The target is endoribonuclease YbeY from Candidatus Yanofskybacteria.

Target sequence: MKFDIVFRNQTGYKKFKESFFKAVLNTAFEVLKFKKNIELSVNLVSEKDISRLNKKYRGLNKTTDVLSFPLGEHKSYDILPLGDIFICPGFAVKEAAKLNIAIEKEMAWLAIHGVLHLLGFDHEKSKKAAGKMSKTEQLILKKWENRI

Starting minibinder, 81 residues: MAESIGADGLTEDQQVALLLAQMLRVLVGNVLDLSDPEDRAAFEELDRELEGMTAEEVEARLERFARENPENAEVVAAILQ

Predicted starting complex, target first:
């Protein structure tokens, strides 16, 4: 399985590079048994920018909540374009400190969580659904941790 | 009773059913070759089958999928915990 990531960092926080997210998300796609080439973007943004994008991103999440395996659309390409993930390292640092976990683990979880949402996994209003999604995220996260 | 209905009008069981169905669609789509018309027809039949299923029915369908596709057993087991 091959995939392409478009990585943009629009913050002053330089700890996490494209290679970090590529390793995390490659693990996610291997767990889910993807065979096709996948294309997506990972964008690191400020707290101000993610608040602004939350309104716009909720609309994008609404459109990405639909599983899109266009049956004829990709047969001439071997690429599945999933969409865009936005992460705020400033919130992630605060949350990791609050939870007393490594920032690397929090950032990996955010990337995994974002990709599951792009695949249409929605748990927003159900604790049972959130629990099922969390089990999937934990499997992926554990597999990624075992590789590092 | 109102506690069982979320803001979008779906019960908790309906929301779980939708999530599990989506997980199954992703896993099945990754086993099939959707450029093959026979596999595409099978995927479309699965999509119709899942419509209206309860969470328990989708769980059973995931279990059957795992038995038929042992390489997916670990991820299905995690989903169904």
């Amino acid at each position: 399985m091959k995939f392409d990531i478009v990585f943009r960092n629009q913050t002053g926080y330089k700890k996490f590079k494209e290679s970090f997210f590529k390793a995390v998300l490659n693990t996610a796609f291997e767990v889910l048994k993807f065979k096709k080439n996948i294309e997506l973007s990972v964008n690191l943004v400020s707290e101000k920018d993610i608040s602004r994008l939350n309104k716009k991103y909720r609309g994008l999440n609404k459109t990405t909540d639909v599983l899109s395996f266009p049956l004829g659309e990709h047969k001439s390409y071997d690429i599945l374009p999933l969409g865009d993930i936005f992460i705020c390292p400033g919130f992630a640092v605060k949350e990791a400190a609050k939870l007393n976990i490594a920032i690397e683990k929090e950032m990996a979880w955010l990337a995994i969580h974002g990709v599951l949402h792009l695949l249409g996994f929605d748990h927003e209003k159900s604790k049972k659904a959130a629990g099922k999604m969390s089990k999937t995220e934990q499997l992926i996260l554990k597999k990624w941790e075992n590789r590092i | 009773m109102a506690e069982s209905i979320g803001a979008d009008g779906l019960t908790e069981d309906q929301q779980v059913a939708l999530l599990l169905a989506q997980m199954l669609r992703v896993l099945v789509g990754n086993v099939l070759d959707l450029s093959d018309p026979e596999d595409r027809a099978a995927f479309e039949e699965l999509d119709r089958e899942l419509e209206g299923m309860t969470a328990e029915e989708v769980e059973a369908r995931l279990e059957r999928f795992a038995r038929e596709n042992p390489e997916n057993a670990e991820v299905v087991a995690a989903i169904l915990q």

All structures and outcomes described here are computed predictions, and none has been tested by experiment.

## Variant 1: position 15

The edit is glutamine 15 to isoleucine, in the binder's first helix. Gln15 hydrogen bonds to the backbone of target Lys125 and rests against that residue and Ser126.

The prediction flags a possible large loss of affinity, and the starting design is kept. The variant has no reliable placement on the target. Isoleucine's branched, nonpolar side chain cannot hydrogen bond and probably suits this polar loop poorly.

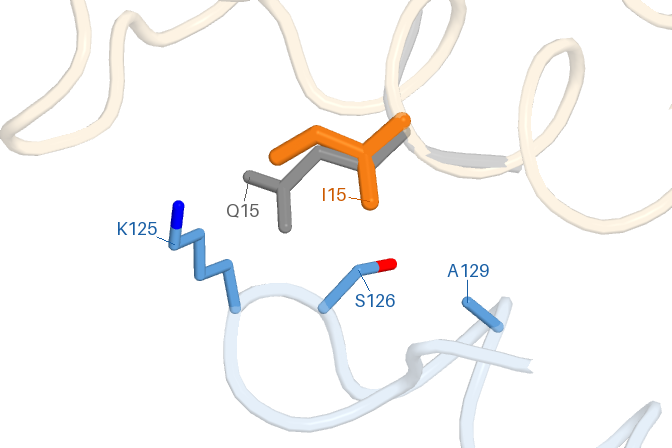
Glutamine 15 to isoleucine, with the old side chain in gray, the new one in orange, and target Lys125, Ser126 and Ala129 in blue. In every panel, a dashed line is a polar contact in that particular model; only those that persist from model to model count as bonds in the text.

## Variant 2: positions 27 and 80

Leucine 27 to serine, in helix 1, is paired with leucine 80 to asparagine, in helix 4. Leu27 lies against target Leu32, while Leu80 only grazes target Lys132.

The variant's predicted grip on the target loosens greatly, and both edits are dropped. Its contacts are too uncertain to describe. Losing the nonpolar contact with target Leu32 is a plausible cause, but the edits cannot be separated.

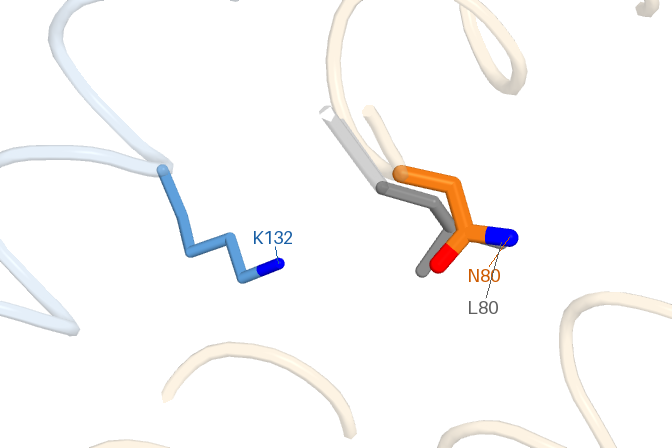
Leucine 80 to asparagine near target Lys132, with the variant overlaid on the earlier pose.

## Variant 3: positions 20 and 81

The edits are leucine 20 to tyrosine, in helix 1, and glutamine 81 to phenylalanine, at the binder's C-terminus. Leu20 contacts target Lys132, and Gln81 contacts target Lys135.

With these edits, the modelled complex weakens sharply, so neither is kept. No dependable binding arrangement emerges. Aromatic rings may be hard to accommodate beside these lysines, though either edit could be responsible.

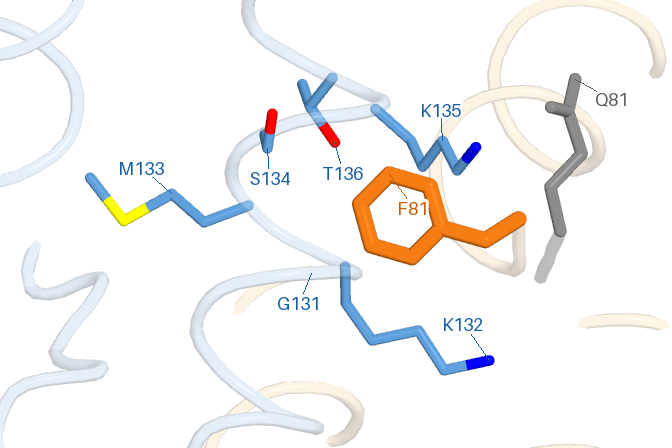
Glutamine 81 to phenylalanine, overlaid on the earlier pose, with target residues Gly131 through Thr136.

## Variant 4: positions 7 and 25

This variant combines alanine 7 to tyrosine with arginine 25 to phenylalanine. Ala7, in a loop, brushes target Lys125, and Arg25, in helix 1, has no lasting contact with the target.

Swapping in this pair is expected to leave a much weaker binder, and the starting design stays. The variant cannot be placed reliably, and the sparse original contacts do not explain the loss.

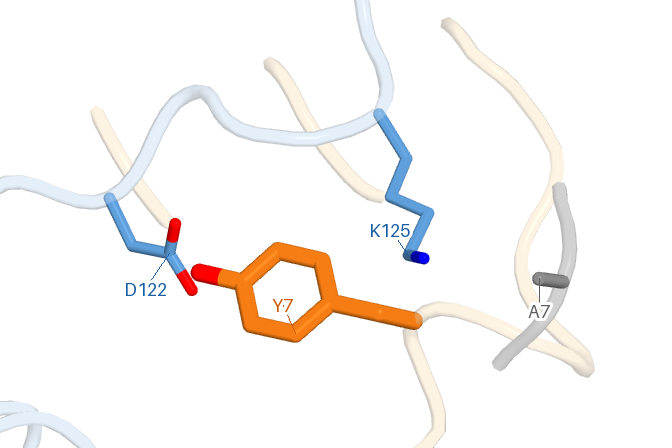
Alanine 7 to tyrosine, overlaid on the earlier pose, with target Asp122 and Lys125.

## Variant 5: position 23

The edit is methionine 23 to serine. From helix 1, Met23 presses against target Phe121 and Met133.

Compared with the best design so far, this variant is predicted to bind far more weakly and is discarded. Its position on the target is unresolved. Serine is short and polar, and probably leaves uncovered the hydrophobic surface that methionine reaches.

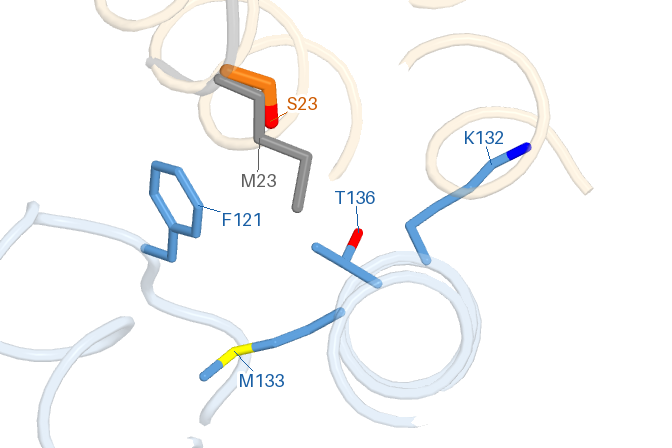
Methionine 23 to serine, overlaid on the earlier pose, with target Phe121, Lys132, Met133 and Thr136.

## Variant 6: position 74

The edit is glutamate 74 to glutamine, in helix 4. Glu74 lies against target Leu139 and forms a salt bridge with target Lys143.

The prediction points to a possible steep drop in affinity, so Glu74 stays. No trustworthy contacts can be assigned to the variant. Glutamine has nearly the same shape as glutamate but no charge, which suggests that the salt bridge matters.

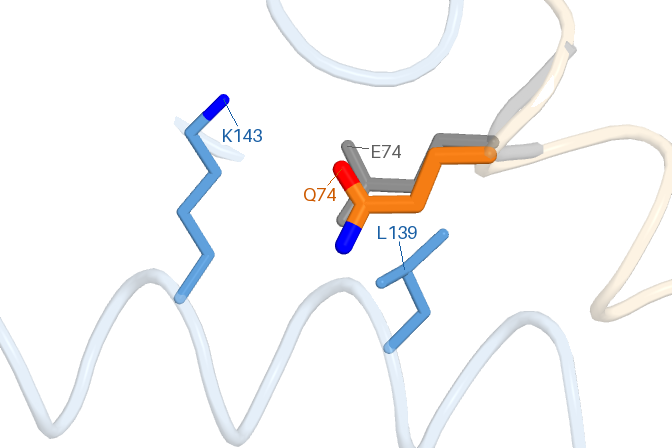
Glutamate 74 to glutamine, with target Leu139 and Lys143.

## Variant 7: positions 40 and 74

Arginine 40 to leucine, in helix 2, accompanies glutamate 74 to phenylalanine. Arg40 makes no consistent target contact, whereas Glu74 meets target Leu139 and Lys143.

The computed hold on the target loosens markedly, and neither edit is retained. The bound arrangement is again uncertain. Phenylalanine, like glutamine, cannot form the salt bridge, which may explain the loss, although the edit at position 40 could contribute.

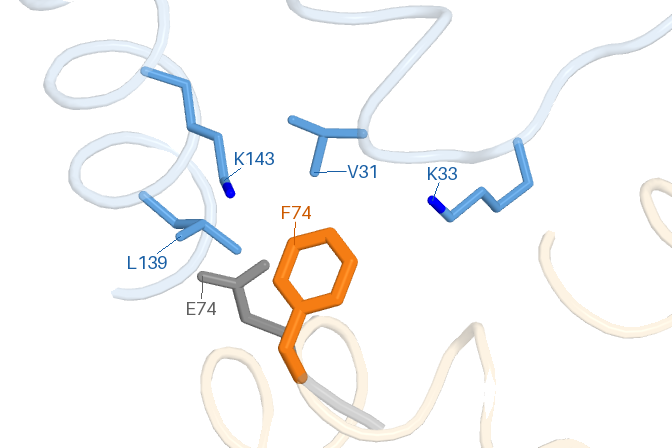
Glutamate 74 to phenylalanine, overlaid on the earlier pose, with target Val31, Lys33, Leu139 and Lys143.

## Variant 8: position 12

The edit is glutamate 12 to alanine, near the start of helix 1. Glu12 rests on target Lys128 and hydrogen bonds to its backbone.

Owing to this edit, the predicted complex weakens greatly, and the starting design remains the best design so far. The variant finds no well-defined position. Alanine is probably too short to reach this part of the target, and its side chain cannot accept a hydrogen bond.

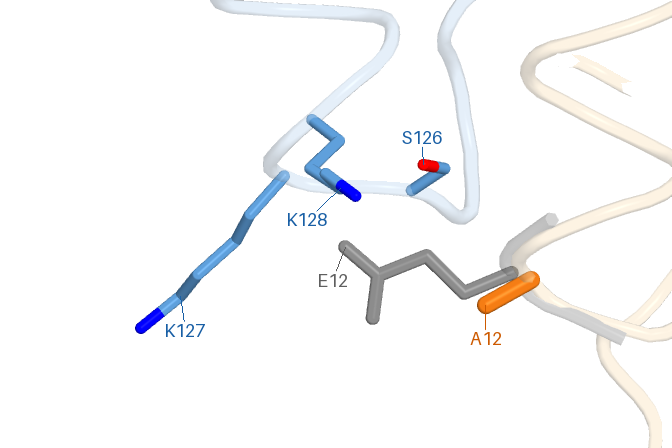
Glutamate 12 to alanine, overlaid on the earlier pose, with target Ser126, Lys127 and Lys128.

## Variant 9: position 79

The edit is isoleucine 79 to phenylalanine, in helix 4. Ile79 makes only glancing contact with target Lys132 and Thr136.

Swapping in phenylalanine is predicted to give a stronger binder, and the edit is carried forward. Phe79 settles against target Lys132. Binder Val16 also gains contact with that lysine, and binder Met23 with target Leu32. The larger ring probably fills space that isoleucine leaves open beside the lysine's hydrocarbon stem.

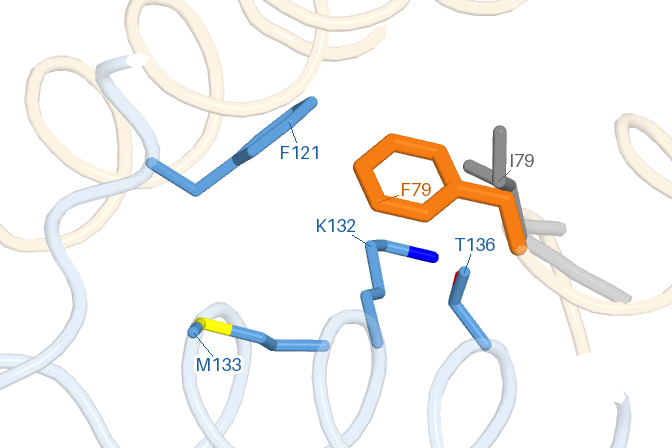
Isoleucine 79 to phenylalanine, with target Phe121, Lys132, Met133 and Thr136.

## Variant 10: position 71

The edit is glutamate 71 to tyrosine, in helix 4. Glu71 only just reaches target Lys33.

This edit is flagged for a possible large loss of predicted affinity and is dropped. The variant has no reliable binding geometry. A negative charge may be useful near the target's lysine-rich loop, but so slight a contact does not fully explain the result.

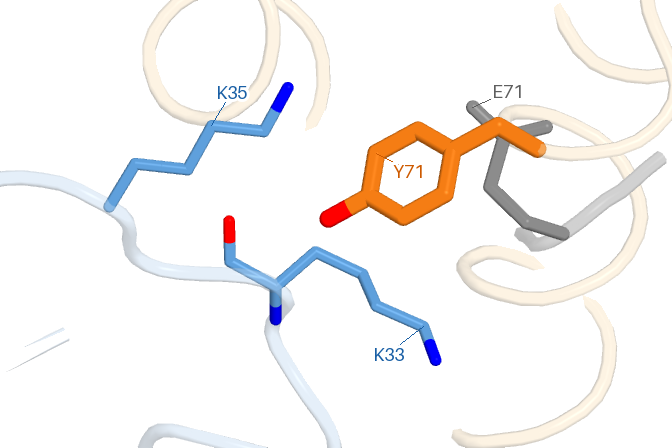
Glutamate 71 to tyrosine, overlaid on the earlier pose, with target Lys33 and Lys35.

## Variant 11: positions 12 and 31

The edits are glutamate 12 to aspartate and valine 31 to alanine, at opposite ends of helix 1. In the best design so far, Glu12 touches target Lys128 without its earlier hydrogen bond, and Val31 has no persistent target contact.

The variant's predicted grip tightens, and both edits are carried forward. Asp12 keeps the contact with target Lys128 and hydrogen bonds to target Ser126, while Ala31 stays off the interface. Target Leu32 gains contact with binder Phe79 and loses it with binder Met23. The shorter acid may position its carboxylate better, consistent with the loss for alanine at position 12, but neither edit can be credited alone.

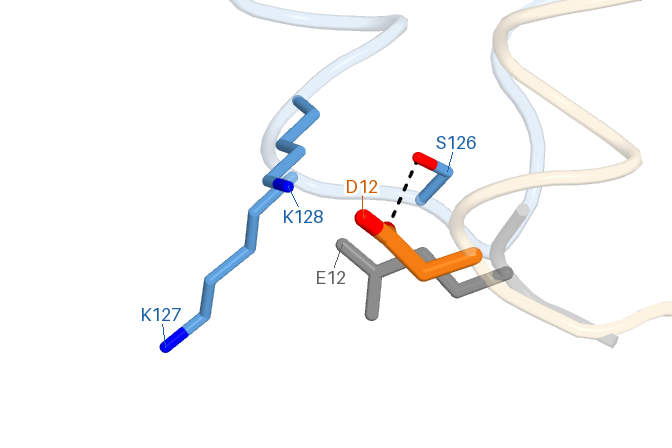
Glutamate 12 to aspartate, with target Ser126, Lys127 and Lys128.

## Variant 12: position 30

The edit is asparagine 30 to aspartate, late in helix 1. Asn30 hydrogen bonds to the backbone of target Leu32 and lies against target Lys33 and Phe34.

As a result of this edit, the modelled complex is much weaker, and Asn30 is kept. The new contacts cannot be established. Aspartate lacks asparagine's hydrogen bond donor, so it probably cannot satisfy the target backbone, and the nearby lysines apparently do not compensate.

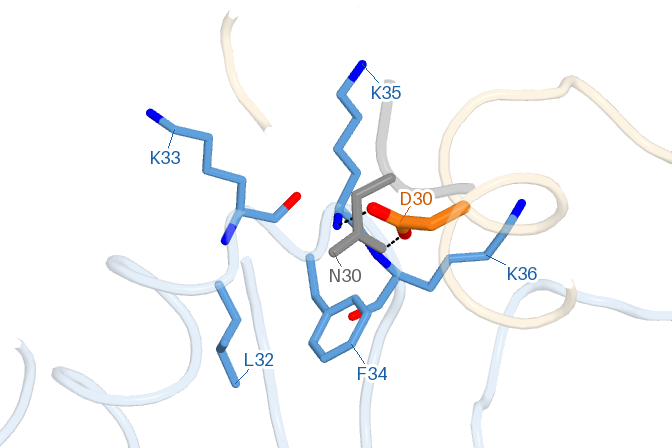
Asparagine 30 to aspartate, with target Leu32, Lys33, Phe34, Lys35 and Lys36.

## Variant 13: position 41

The edit is alanine 41 to arginine, in helix 2, where Ala41 has no regular contact with the target.

Introducing arginine is expected to leave binding about equally strong, and the edit is not adopted. Arg41 does not engage the target either, which probably explains why so different a side chain matters so little.

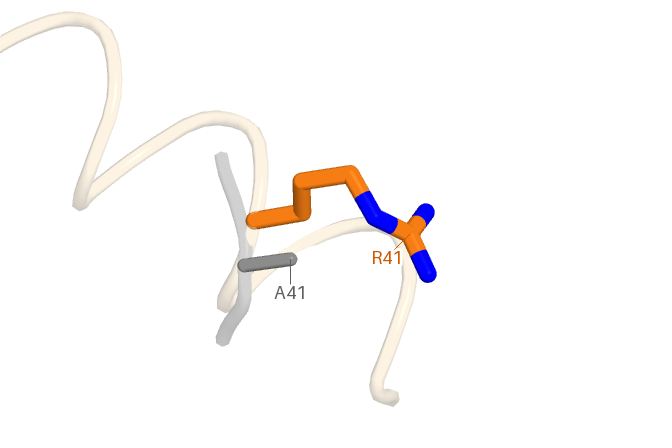
Alanine 41 to arginine, with no target residue near enough to be drawn.

## Variant 14: position 20

The edit is leucine 20 to alanine. Leu20, midway along helix 1, rests against target Lys132.

Relative to the best design so far, this variant is a stronger predicted binder, and it is carried forward. Ala20 has no lasting target contact, but the binder shifts. Binder Leu19 gains contact with target His123, and binder Met23 regains target Leu32. Binder Phe79 trades target Leu32 for Lys132, while binder Val16 and Ser35 lose target Lys132 and Tyr77, respectively.

Removing bulk may let the neighboring side chains seat better. That reading also fits the loss in variant 3, although tyrosine there comes with another edit.

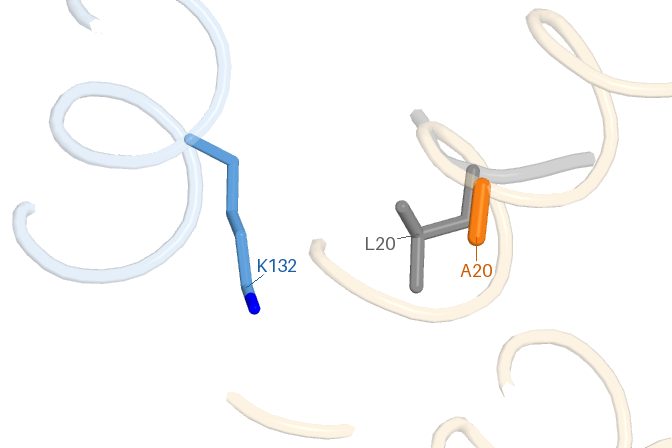
Leucine 20 to alanine, with target Lys132.

## Variant 15: position 15

The edit is glutamine 15 to histidine. Gln15 now touches target Ser126 and no longer makes its original backbone hydrogen bond.

The prediction suggests little or no change in affinity, and Gln15 stays. His15 lies against target Lys125 and Ser126. A polar side chain may be enough beside this loop, which would fit the loss with isoleucine, though that edit is made in the starting design.

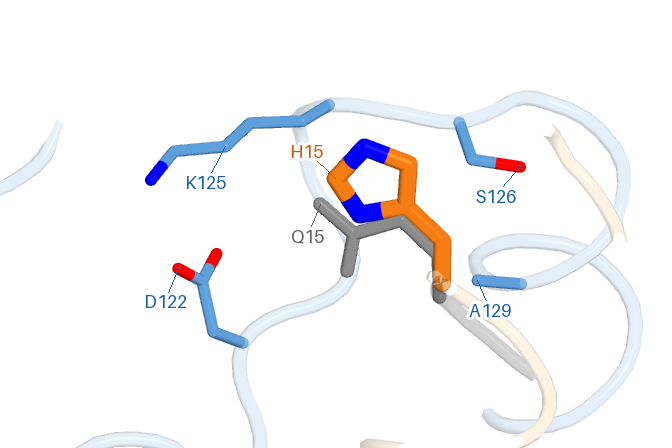
Glutamine 15 to histidine, with target Asp122, Lys125, Ser126 and Ala129.

## Variant 16: position 34

The edit is leucine 34 to glutamate, in the loop after helix 1. Leu34 lightly touches target Lys36 and His74.

The predicted grip neither tightens nor loosens appreciably, and the edit is left out. Glu34 makes no sustained target contact, the binder shifts, and its Leu19 loses target His123. The position is probably too peripheral to contribute much.

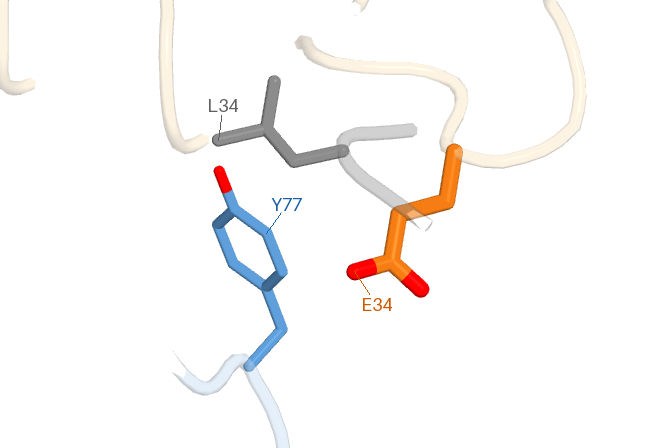
Leucine 34 to glutamate near target Tyr77, with the previous binder overlaid on the new pose.

## Variant 17: positions 59 and 79

Glutamate 59 to arginine, in helix 3, is combined with phenylalanine 79 to methionine. Glu59 forms a salt bridge with target Lys132, and Phe79 lies against target Lys132 and Met133.

With both edits, the computed complex weakens severely, and neither is kept. No credible placement emerges. Arginine may repel target Lys132, and flexible methionine may fill the ring's space poorly, but their separate effects are unknown.

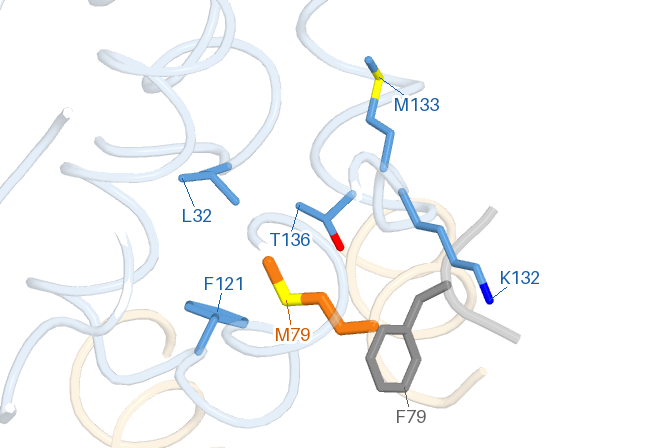
Phenylalanine 79 to methionine, with target Leu32, Phe121, Lys132, Met133 and Thr136.

## Variant 18: position 27

The edit is leucine 27 to lysine, in helix 1. Leu27 makes a nonpolar contact with target Leu32.

Swapping in lysine is predicted to leave a far weaker binder, so Leu27 is retained. Lys27 hydrogen bonds to the backbone of target Leu32, and the backbone of binder Gly29 bonds to target Lys36. Binder Asn30 gives up its bond to target Leu32 and its packing against Lys33, bonding instead to the target backbone at Lys33 and Lys35. Binder Met23 also loses target Leu32.

The new hydrogen bonds apparently do not repay the cost of placing a charge in a hydrophobic patch. The loss in variant 2, which has serine here, is consistent with a preference for a nonpolar side chain.

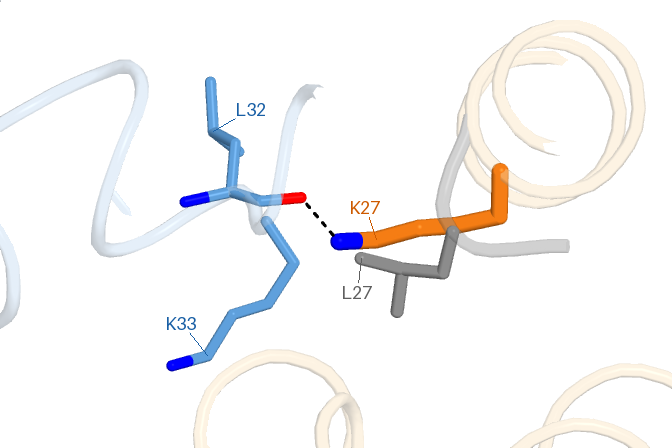
Leucine 27 to lysine, with target Leu32 and Lys33.

## Final design

The best design overall is variant 14, which is predicted to bind far more strongly than the starting design and has a confidently modelled interface. It carries glutamate 12 to aspartate, leucine 20 to alanine, valine 31 to alanine and isoleucine 79 to phenylalanine.

Final sequence: MAESIGADGLTDDQQVALLAAQMLRVLVGNALDLSDPEDRAAFEELDRELEGMTAEEVEARLERFARENPENAEVVAAFLQ

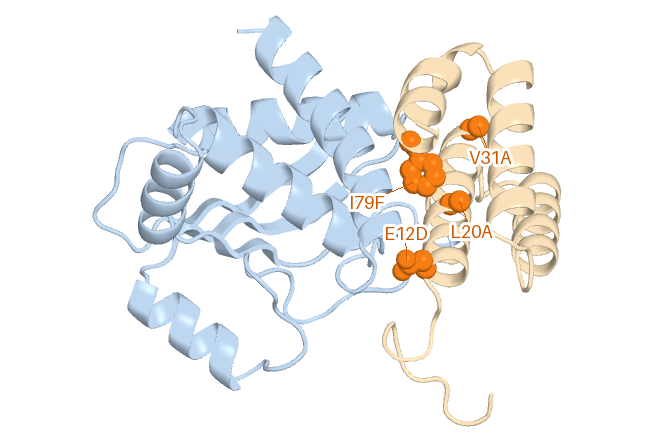
The final complex, with the target in pale blue, the binder in pale orange and the side chains that differ from the start as orange spheres.

## What the target favors

The predictions favor a hydrophobic center built from binder helices 1 and 4. Binder Leu19, Met23, Val26 and Leu27 cover the patch formed by target Leu32, Phe34, Phe121 and Met133, while binder Val75 and Ala78 meet target Leu139. Size preferences are local: phenylalanine is favored over isoleucine at binder position 79, but alanine over leucine at position 20.

Around this center, the favored design pairs acids with the target's lysines. Binder Asp8, Asp13, Glu59 and Glu74 form salt bridges with target Lys125, Lys128, Lys132 and Lys143, respectively, though only Glu74 is tested alone. The predictions also favor an acid at binder position 12, a polar residue at 15, and a hydrogen bond donor such as asparagine at 30. Binder positions 34 and 41 tolerate the edits tried.

The predictions argue against short polar or charged side chains in the hydrophobic center, against removing the binder's negative charges at 12, 71 and 74, and against adding one at 30, even with target lysines close by.